Scientist: The target is a HIT domain-containing protein from Bacteria candidate phyla.

Target sequence: MSKKNAGHSTDHQTTDNQTKVQVSDPVRRFVDISNARHDDQRDVMRRIIAAGHCPFCRQNLERYHTPPIIKEGKYWLITTNKWPYRHTRHHWLLIGLEHWESFAEAPAAAGAELFELVAWLERQHNLPGGGVAIRFGDTDYSAGTVKHLHAQVIIPDIEADDFQPTRFKIGKG

Starting minibinder: NPLLDYFQGKGYNSMETLKILKYMWDVLKKEVDEAKRKGTLSPEEVKAQEDFIQDIADAINELL

Computed backbone of the complex, before any changes:
């Protein structure tokens, strides 16, 4: 019957042993994995927090971002998003080469280059369509956390089983 | 997003949460890739792990 209990299926039900494989509450899964590793979340958190400055500033990018730089212009670089949205065929990041936190901080020429680079991606990959999204400014308004200005170029995989559209949240809450 | 709500409820701010989620993603991705190479997980187990890794990725993207 439901004896399909995969090895790490350590889960998930109200009182039962966490050994069954099943769709689970992501929070419960996170807690179970953390406990199984005997990680001290506080110690890991302190180390992680203390290590970082802006993750998208050029001097810090290579420490945490393993995908290669695809193209580097005068104002932006292009790389792939390491953590693409569910059901995407492509998900690129265009990251400002200077630490701008708003459109008003960036020179107008950076805007022109952004447009040109997205068009370049469209041609290089023969893209059928997609979306470009940019969070900026106060993170209470943008819902983002990394203030360093970056654009996300997202091409959905509309043929995916159980396809759901990408939902790009603007606004905290 | 339940993961983001969980960390907020624990008192972590968004940057702290982003860093934790990126760490978890890296660890779990490496483990799943190794398990696939070694054949130590069933296809159903691999799918469950990959779905959770994607839940983490979705939470990360909400913060980017």
């Amino acid at each position: 019957m439901s004896k399909k209990n995969a090895g790490h299926s350590t889960d998930h039900q109200t009182t039962d042993n966490q050994t069954k494989v099943q769709v689970s509450d992501p929070v419960r899964r996170f807690v179970d994995i953390s406990n199984a590793r005997h990680d001290d979340q506080r110690d890991v958190m302190r180390r992680i927090i203390a290590a970082g400055h802006c993750p998208f500033c050029r001097q810090n990018l290579e420490r945490y971002h393993t995908p290669p730089i695809i193209k580097e212009g005068k104002y932006w670089l292009i790389t792939t998003n390491k953590w693409p949205y569910r059901h995407t065929r492509h998900h690129w990041l265009l990251i400002g080469l200077e630490h701008w936190e708003s459109f008003a901080e960036a020179p107008a020429a950076a805007g022109a280059e952004l447009f040109e680079l997205v068009a370049w991606l469209e041609r290089q990959h023969n893209l059928p369509g997609g979306g470009v999204a940019i969070r900026f400014g106060d993170t209470d308004y943008s819902a983002g956390t990394v203030k360093h200005l970056h654009a996300q170029v997202i091409i959905p995989d509309i043929e995916a089983d159980d396809f759901q559209p990408t939902r790009f949240k603007i606004g905290k809450g | 997003n339940p993961l983001l709500d969980y960390f907020q409820g624990k008192g972590y701010n968004s940057m702290e949460t982003l860093k934790i989620l990126k760490y978890m993603w890296d660890v779990l991705k490496k483990e799943v890739d190794e398990a696939k190479r070694k054949g130590t997980l069933s296809p159903e187990e691999v799918k469950a792990q990959e779905d959770f890794i994607q839940d983490i990725a979705d939470a990360i993207n909400e913060l980017l």

Colleague: All structures and binding effects here are computed predictions, not laboratory measurements.

Scientist: What does E16Q, in the binder's second helix, do?

Colleague: Predicted affinity increases sharply, and this mutant becomes the working design. Glutamate and glutamine both rest against target I49, so a plausible reason is that a neutral amide is easier to place beside a hydrophobic side chain than a charge is. The pose also shifts: binder L3 reaches target F30, and binder Y6 leaves target V27 and V31 to hydrogen-bond with S34, while binder K19 loses its bond to the target I49 backbone. The benefit may therefore not be purely local.

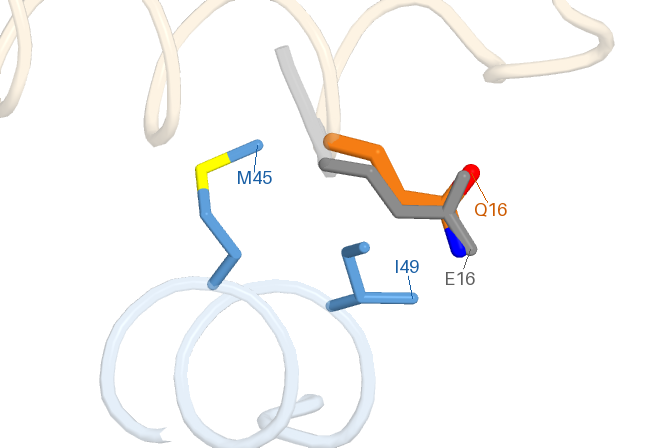
E16Q with target M45 and I49, showing the old side chain in gray, the new one in orange and target residues in blue. Here and below, any dashes link polar atoms that lie close in one sampled model; some don't hold up in repeat predictions, and the text doesn't count them.

Scientist: How about Q49V, in the binder's third helix?

Colleague: It ranks worse, so glutamine stays. Binder Q49 touches target V23 and P26 and hydrogen-bonds to the V23 backbone. Valine's side chain cannot make that bond, and in a shifted pose it meets target V27 and F30 instead. Those hydrophobic contacts apparently fail to make up for what is lost.

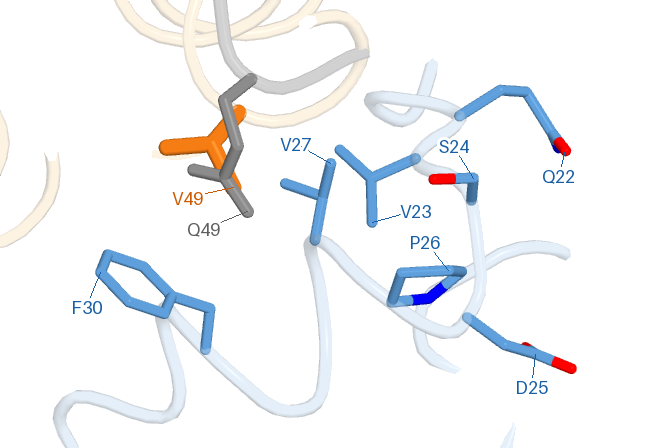
Q49V with target V23, P26, V27 and F30 among the residues shown.

Scientist: What happens with E45Q in the same helix?

Colleague: Computed binding goes down, and the mutation is dropped. Binder E45 only grazes target S24, and glutamine has no lasting partner. Elsewhere, binder D51 gains a salt bridge to target R86, while the first helix loses contacts with target F30 and S34. The local contacts do little to explain the result, but the same swap evidently has different effects at binder positions 16 and 45.

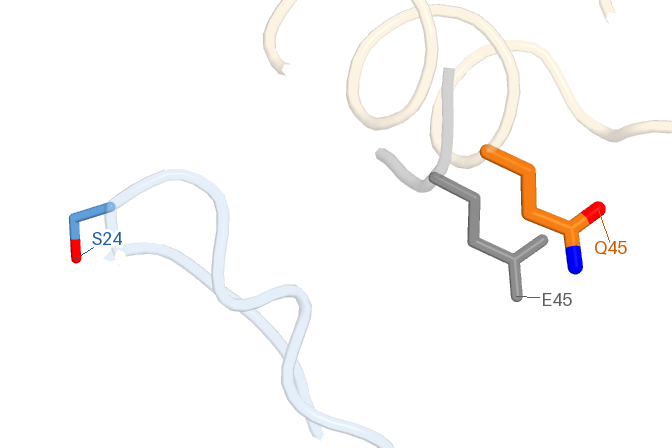
E45Q with target S24.

Scientist: And W25Y, in the second helix?

Colleague: That is predicted to destabilize the complex, so tryptophan remains. Binder W25 lies against both K82 and W83 of the target, whereas tyrosine keeps only W83. The larger double ring probably spans this part of the target loop better, covering the lysine's hydrocarbon stem as well as its aromatic neighbor.

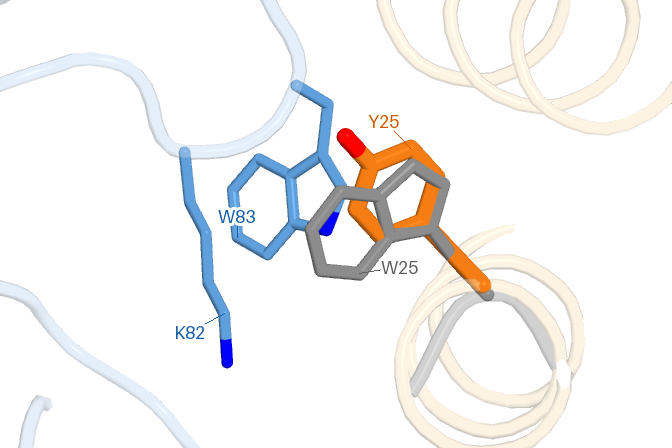
W25Y with target K82 and W83.

Scientist: How does F52Y, in the third helix, fare?

Colleague: Predicted affinity decreases, and the working design keeps phenylalanine. Binder F52 sits on a nonpolar patch formed by target P26, V27 and F30. Tyrosine hydrogen-bonds to the P26 backbone and lies against target R29 and I33 instead. A hydroxyl must shed water to enter an interface, and the new bond may not repay that cost and the altered packing.

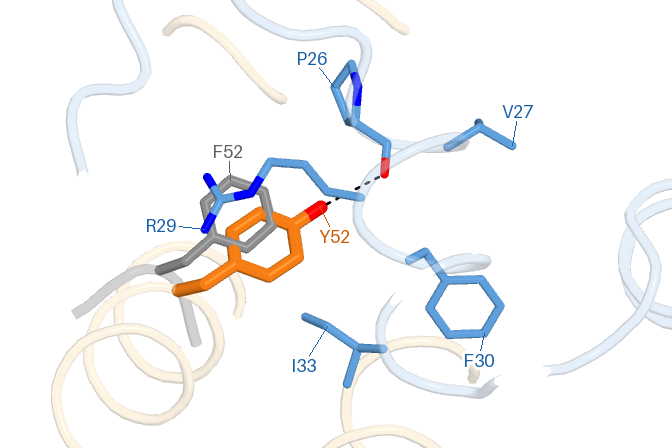
F52Y with target P26, V27, R29, F30 and I33.

Scientist: What about A48I, one turn earlier?

Colleague: It ranks far worse and is set aside. Binder A48 just brushes target P26, yet the bigger isoleucine holds no consistent contact at all. The binder shifts, and its L3 and Y6 come away from target F30. Perhaps the branched side chain does not fit the previous pose, though the contacts do not establish a clash.

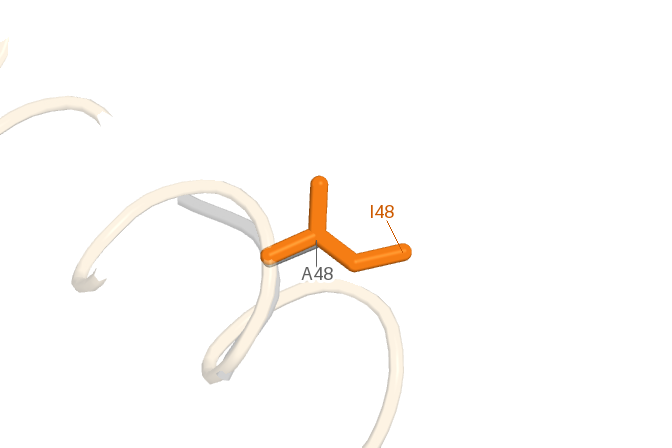
A48I, with the old binder laid onto the new pose and no target residue close enough to be drawn.

Scientist: Back at binder position 49, what does Q49K give?

Colleague: Computed binding goes down steeply, so it is not kept. Lysine gives up glutamine's hydrogen bond to target V23 and its contacts with V23 and P26, and it finds no stable replacement as the pose moves. A positive charge may be poorly suited to this spot, where the neutral amide meets backbone and nonpolar side chains.

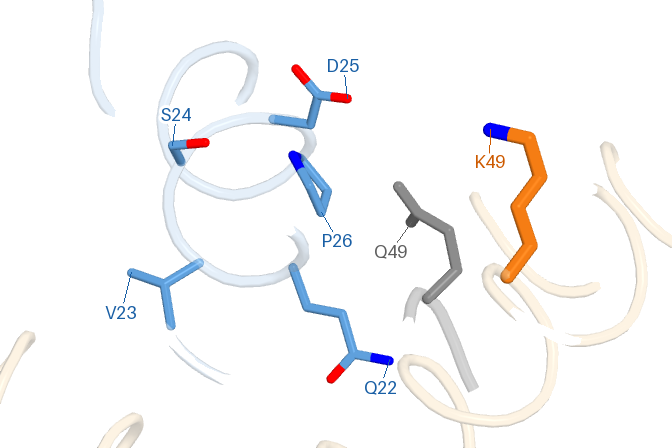
Q49K with target Q22, V23, S24, D25 and P26.

Scientist: And Q49R?

Colleague: This mutant ranks far worse than the working design, which stays as it is. Arginine reaches target I33, but the contacts with target V23 and P26 disappear. Valine, lysine and arginine all lose the backbone hydrogen bond, and the charged pair fare worst. That suggests a preference for a neutral polar side chain, with a further penalty for length or positive charge.

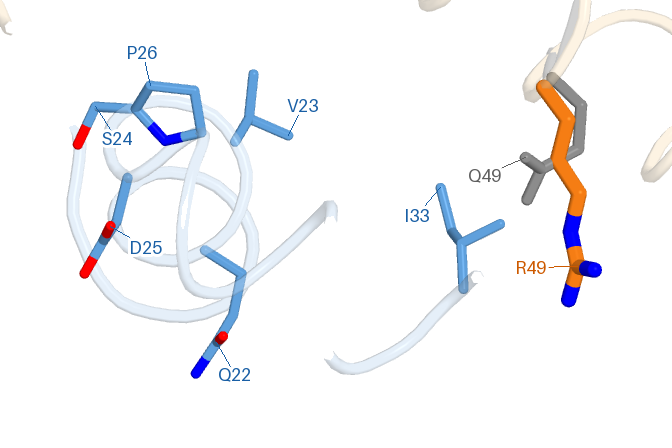
Q49R with the target stretch from Q22 to P26, along with I33.

Scientist: What is the effect of M24R, in the second helix?

Colleague: It is predicted to destabilize the complex severely, and methionine stays. Binder M24 nestles against F30, I33 and S34 on a target helix. With arginine, the binder cannot be placed reliably, so there are no new contacts to interpret. The likely problem is a charged group forced onto a largely hydrophobic surface.

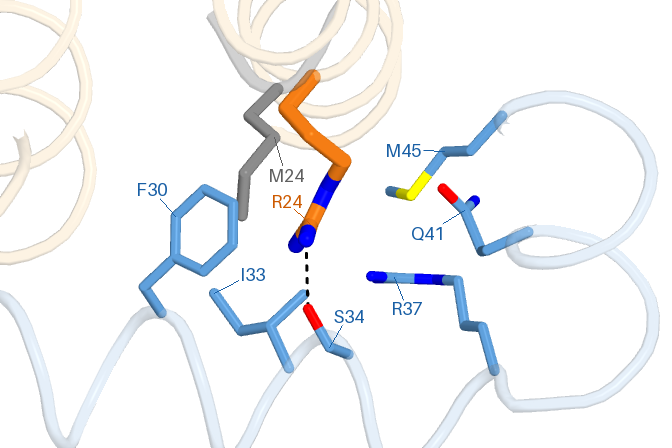
M24R with target F30, I33, S34, R37, Q41 and M45.

Scientist: How does Q54V, in the third helix, compare?

Colleague: Predicted affinity decreases greatly, so this is left behind. Binder Q54 hydrogen-bonds to the backbone of target P84 and leans on target R86. Valine still touches R86, but the bond is gone and the pose shifts. Glutamine may help fix the helix against this loop, and valine is also generally less comfortable in a helix.

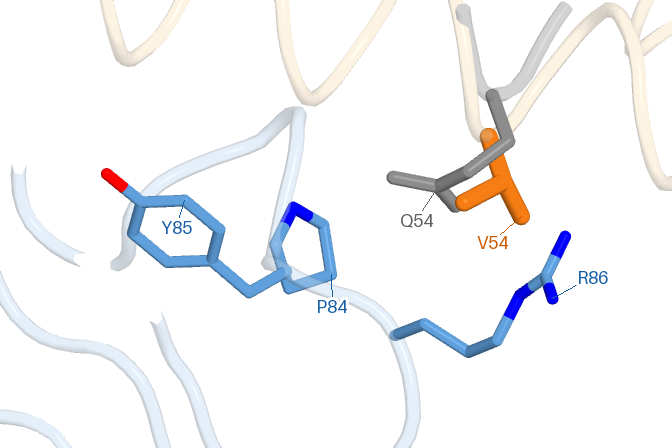
Q54V with target P84, Y85 and R86.

Scientist: What does K22M do in the second helix?

Colleague: Computed binding goes up, and K22M joins E16Q in the working design. Lysine touches target W83, while methionine keeps that contact and adds target Y64. A flexible, uncharged side chain plausibly suits these aromatic rings better. The pose shifts too, bringing binder Y6 and F7 onto target V27 and binder Y23 onto target F30. Binder L3 and Y6 leave F30, as they do in several poorer mutants, so that loss alone cannot account for those rankings.

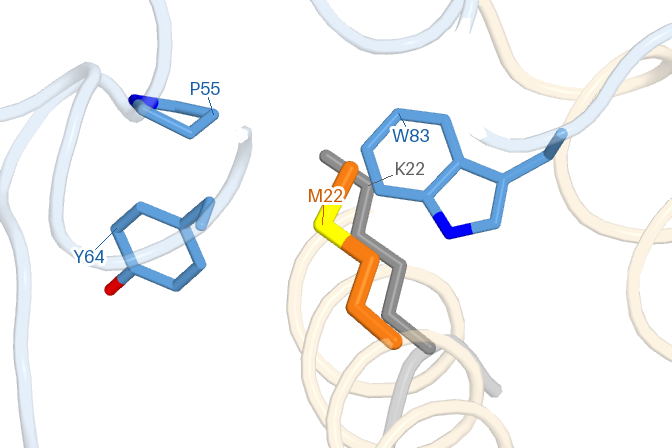
K22M with target P55, Y64 and W83.

Scientist: And E62D, near the end of the third helix?

Colleague: It ranks better and is carried forward. Binder E62 forms a salt bridge with target K169. Aspartate trades it for hydrogen bonds to target Y85, through both its side chain and its backbone. Since the charge is unchanged, the shorter reach probably matters, favoring close bonding to the tyrosine over pairing with a flexible lysine.

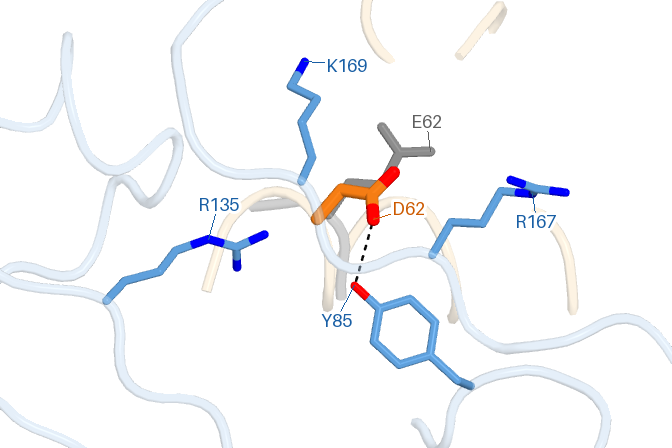
E62D with target Y85, R135, R167 and K169.

Scientist: What comes of V27R, in the binder's second helix?

Colleague: Predicted affinity is essentially unchanged, so the working design keeps valine. Both side chains contact target F30, and arginine adds a hydrogen bond to the target S34 backbone. Its stem may stand in for valine, with the new bond offset by the cost of restraining a long, charged side chain.

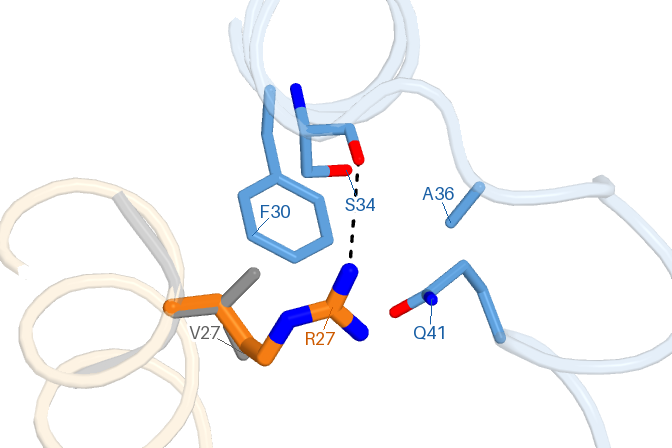
V27R with target F30, S34, A36 and Q41.

Scientist: How about I60Y, in the third helix?

Colleague: Computed binding goes down a long way, and isoleucine is retained. Either residue touches target W83, but the surroundings change. Binder M15 loses its packing and backbone hydrogen bond with target T145, and binder W25 loses target K82, although binder K19 and M22 gain target P55. The bulkier ring may unsettle neighboring parts of the interface.

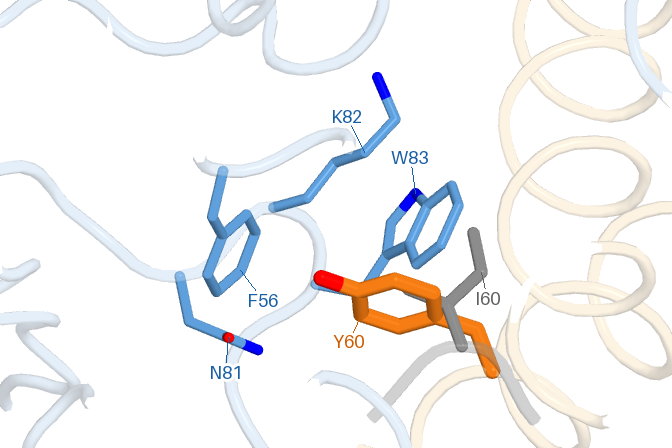
I60Y with target F56, N81, K82 and W83.

Scientist: What does L63M do at the tip of that helix?

Colleague: It ranks about the same and is not adopted. Both residues make a backbone-to-backbone hydrogen bond with target T145, and methionine also rests against that threonine. Meanwhile, binder M15 loses its bond to T145, and the first helix exchanges target V27 for F30 and S34. These changes may cancel, and a backbone bond need not depend much on the side chain.

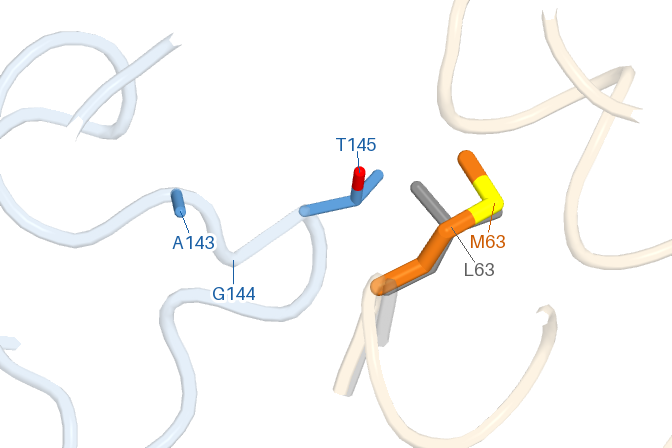
L63M with target A143, G144 and T145.

Scientist: And N61F, close by on the binder?

Colleague: Computed binding holds roughly level, so asparagine stays. Binder N61 hydrogen-bonds to target N81 and the W83 backbone, while its own backbone bonds to target Y85 and R135. Phenylalanine gives up that network, keeps touching Y85, and extends to target H91, Q152, I154, T166 and F168. Broad packing seems to compensate for the lost polar bonds.

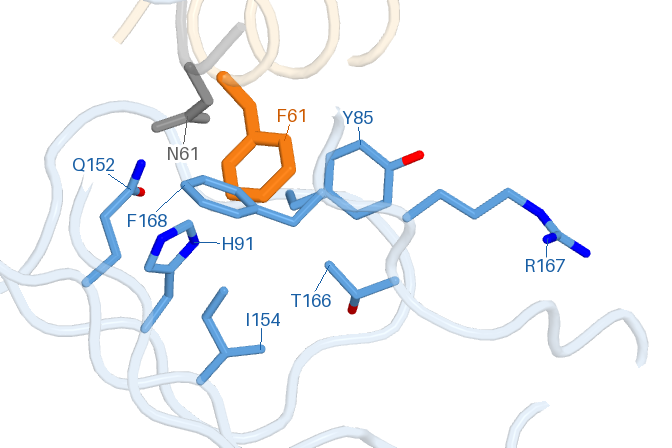
N61F with target Y85, H91, Q152, I154, T166, R167 and F168.

Scientist: Which design ranks best overall?

Colleague: The one carrying E16Q, K22M and E62D. It ranks far better than the start, and its interface is predicted with confidence.

Its sequence is: NPLLDYFQGKGYNSMQTLKILMYMWDVLKKEVDEAKRKGTLSPEEVKAQEDFIQDIADAINDLL

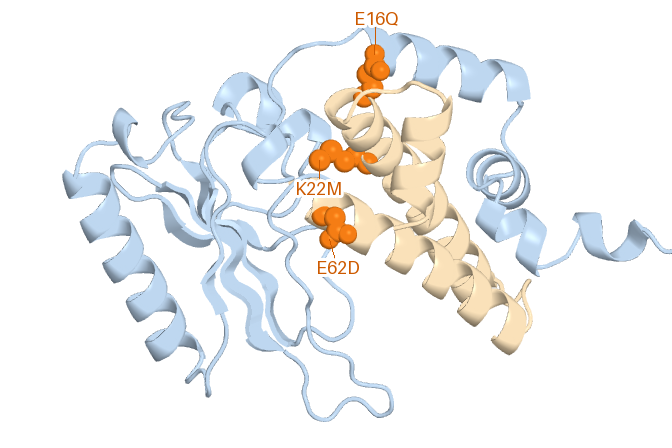
The whole final complex, with the target in pale blue, the binder in pale orange and the side chains of Q16, M22 and D62 as orange spheres.

Scientist: So what does this target want from a binder?

Colleague: The predictions favor uncharged side chains against its hydrophobic surfaces. That means binder Q16 beside target I49, M22 against target Y64 and W83, and the nonpolar M24 and F52 along the target helix bearing P26, F30 and I33. Around target W83, they prefer a broad tryptophan ring at binder position 25 and isoleucine over tyrosine at 60.

Along the target's loops, they favor polar groups with suitable reach: binder Q54 bonding to the target P84 backbone, and binder D62 to target Y85. The modelled interface also pairs binder D26 with target K82, and binder D51, D55 and D58 with target R86, though no mutant tests those positions. Binder positions 27, 61 and 63 tolerate the alternatives tried without clear gain.

The predictions argue against positive charge at binder positions 24 and 49, branched bulk at 48, and tyrosine at 25, 52 or 60. They also favor keeping binder E45, Q49 and Q54, although Q49 lies against target I33 in the final pose, so its earlier backbone bond may be only part of the reason.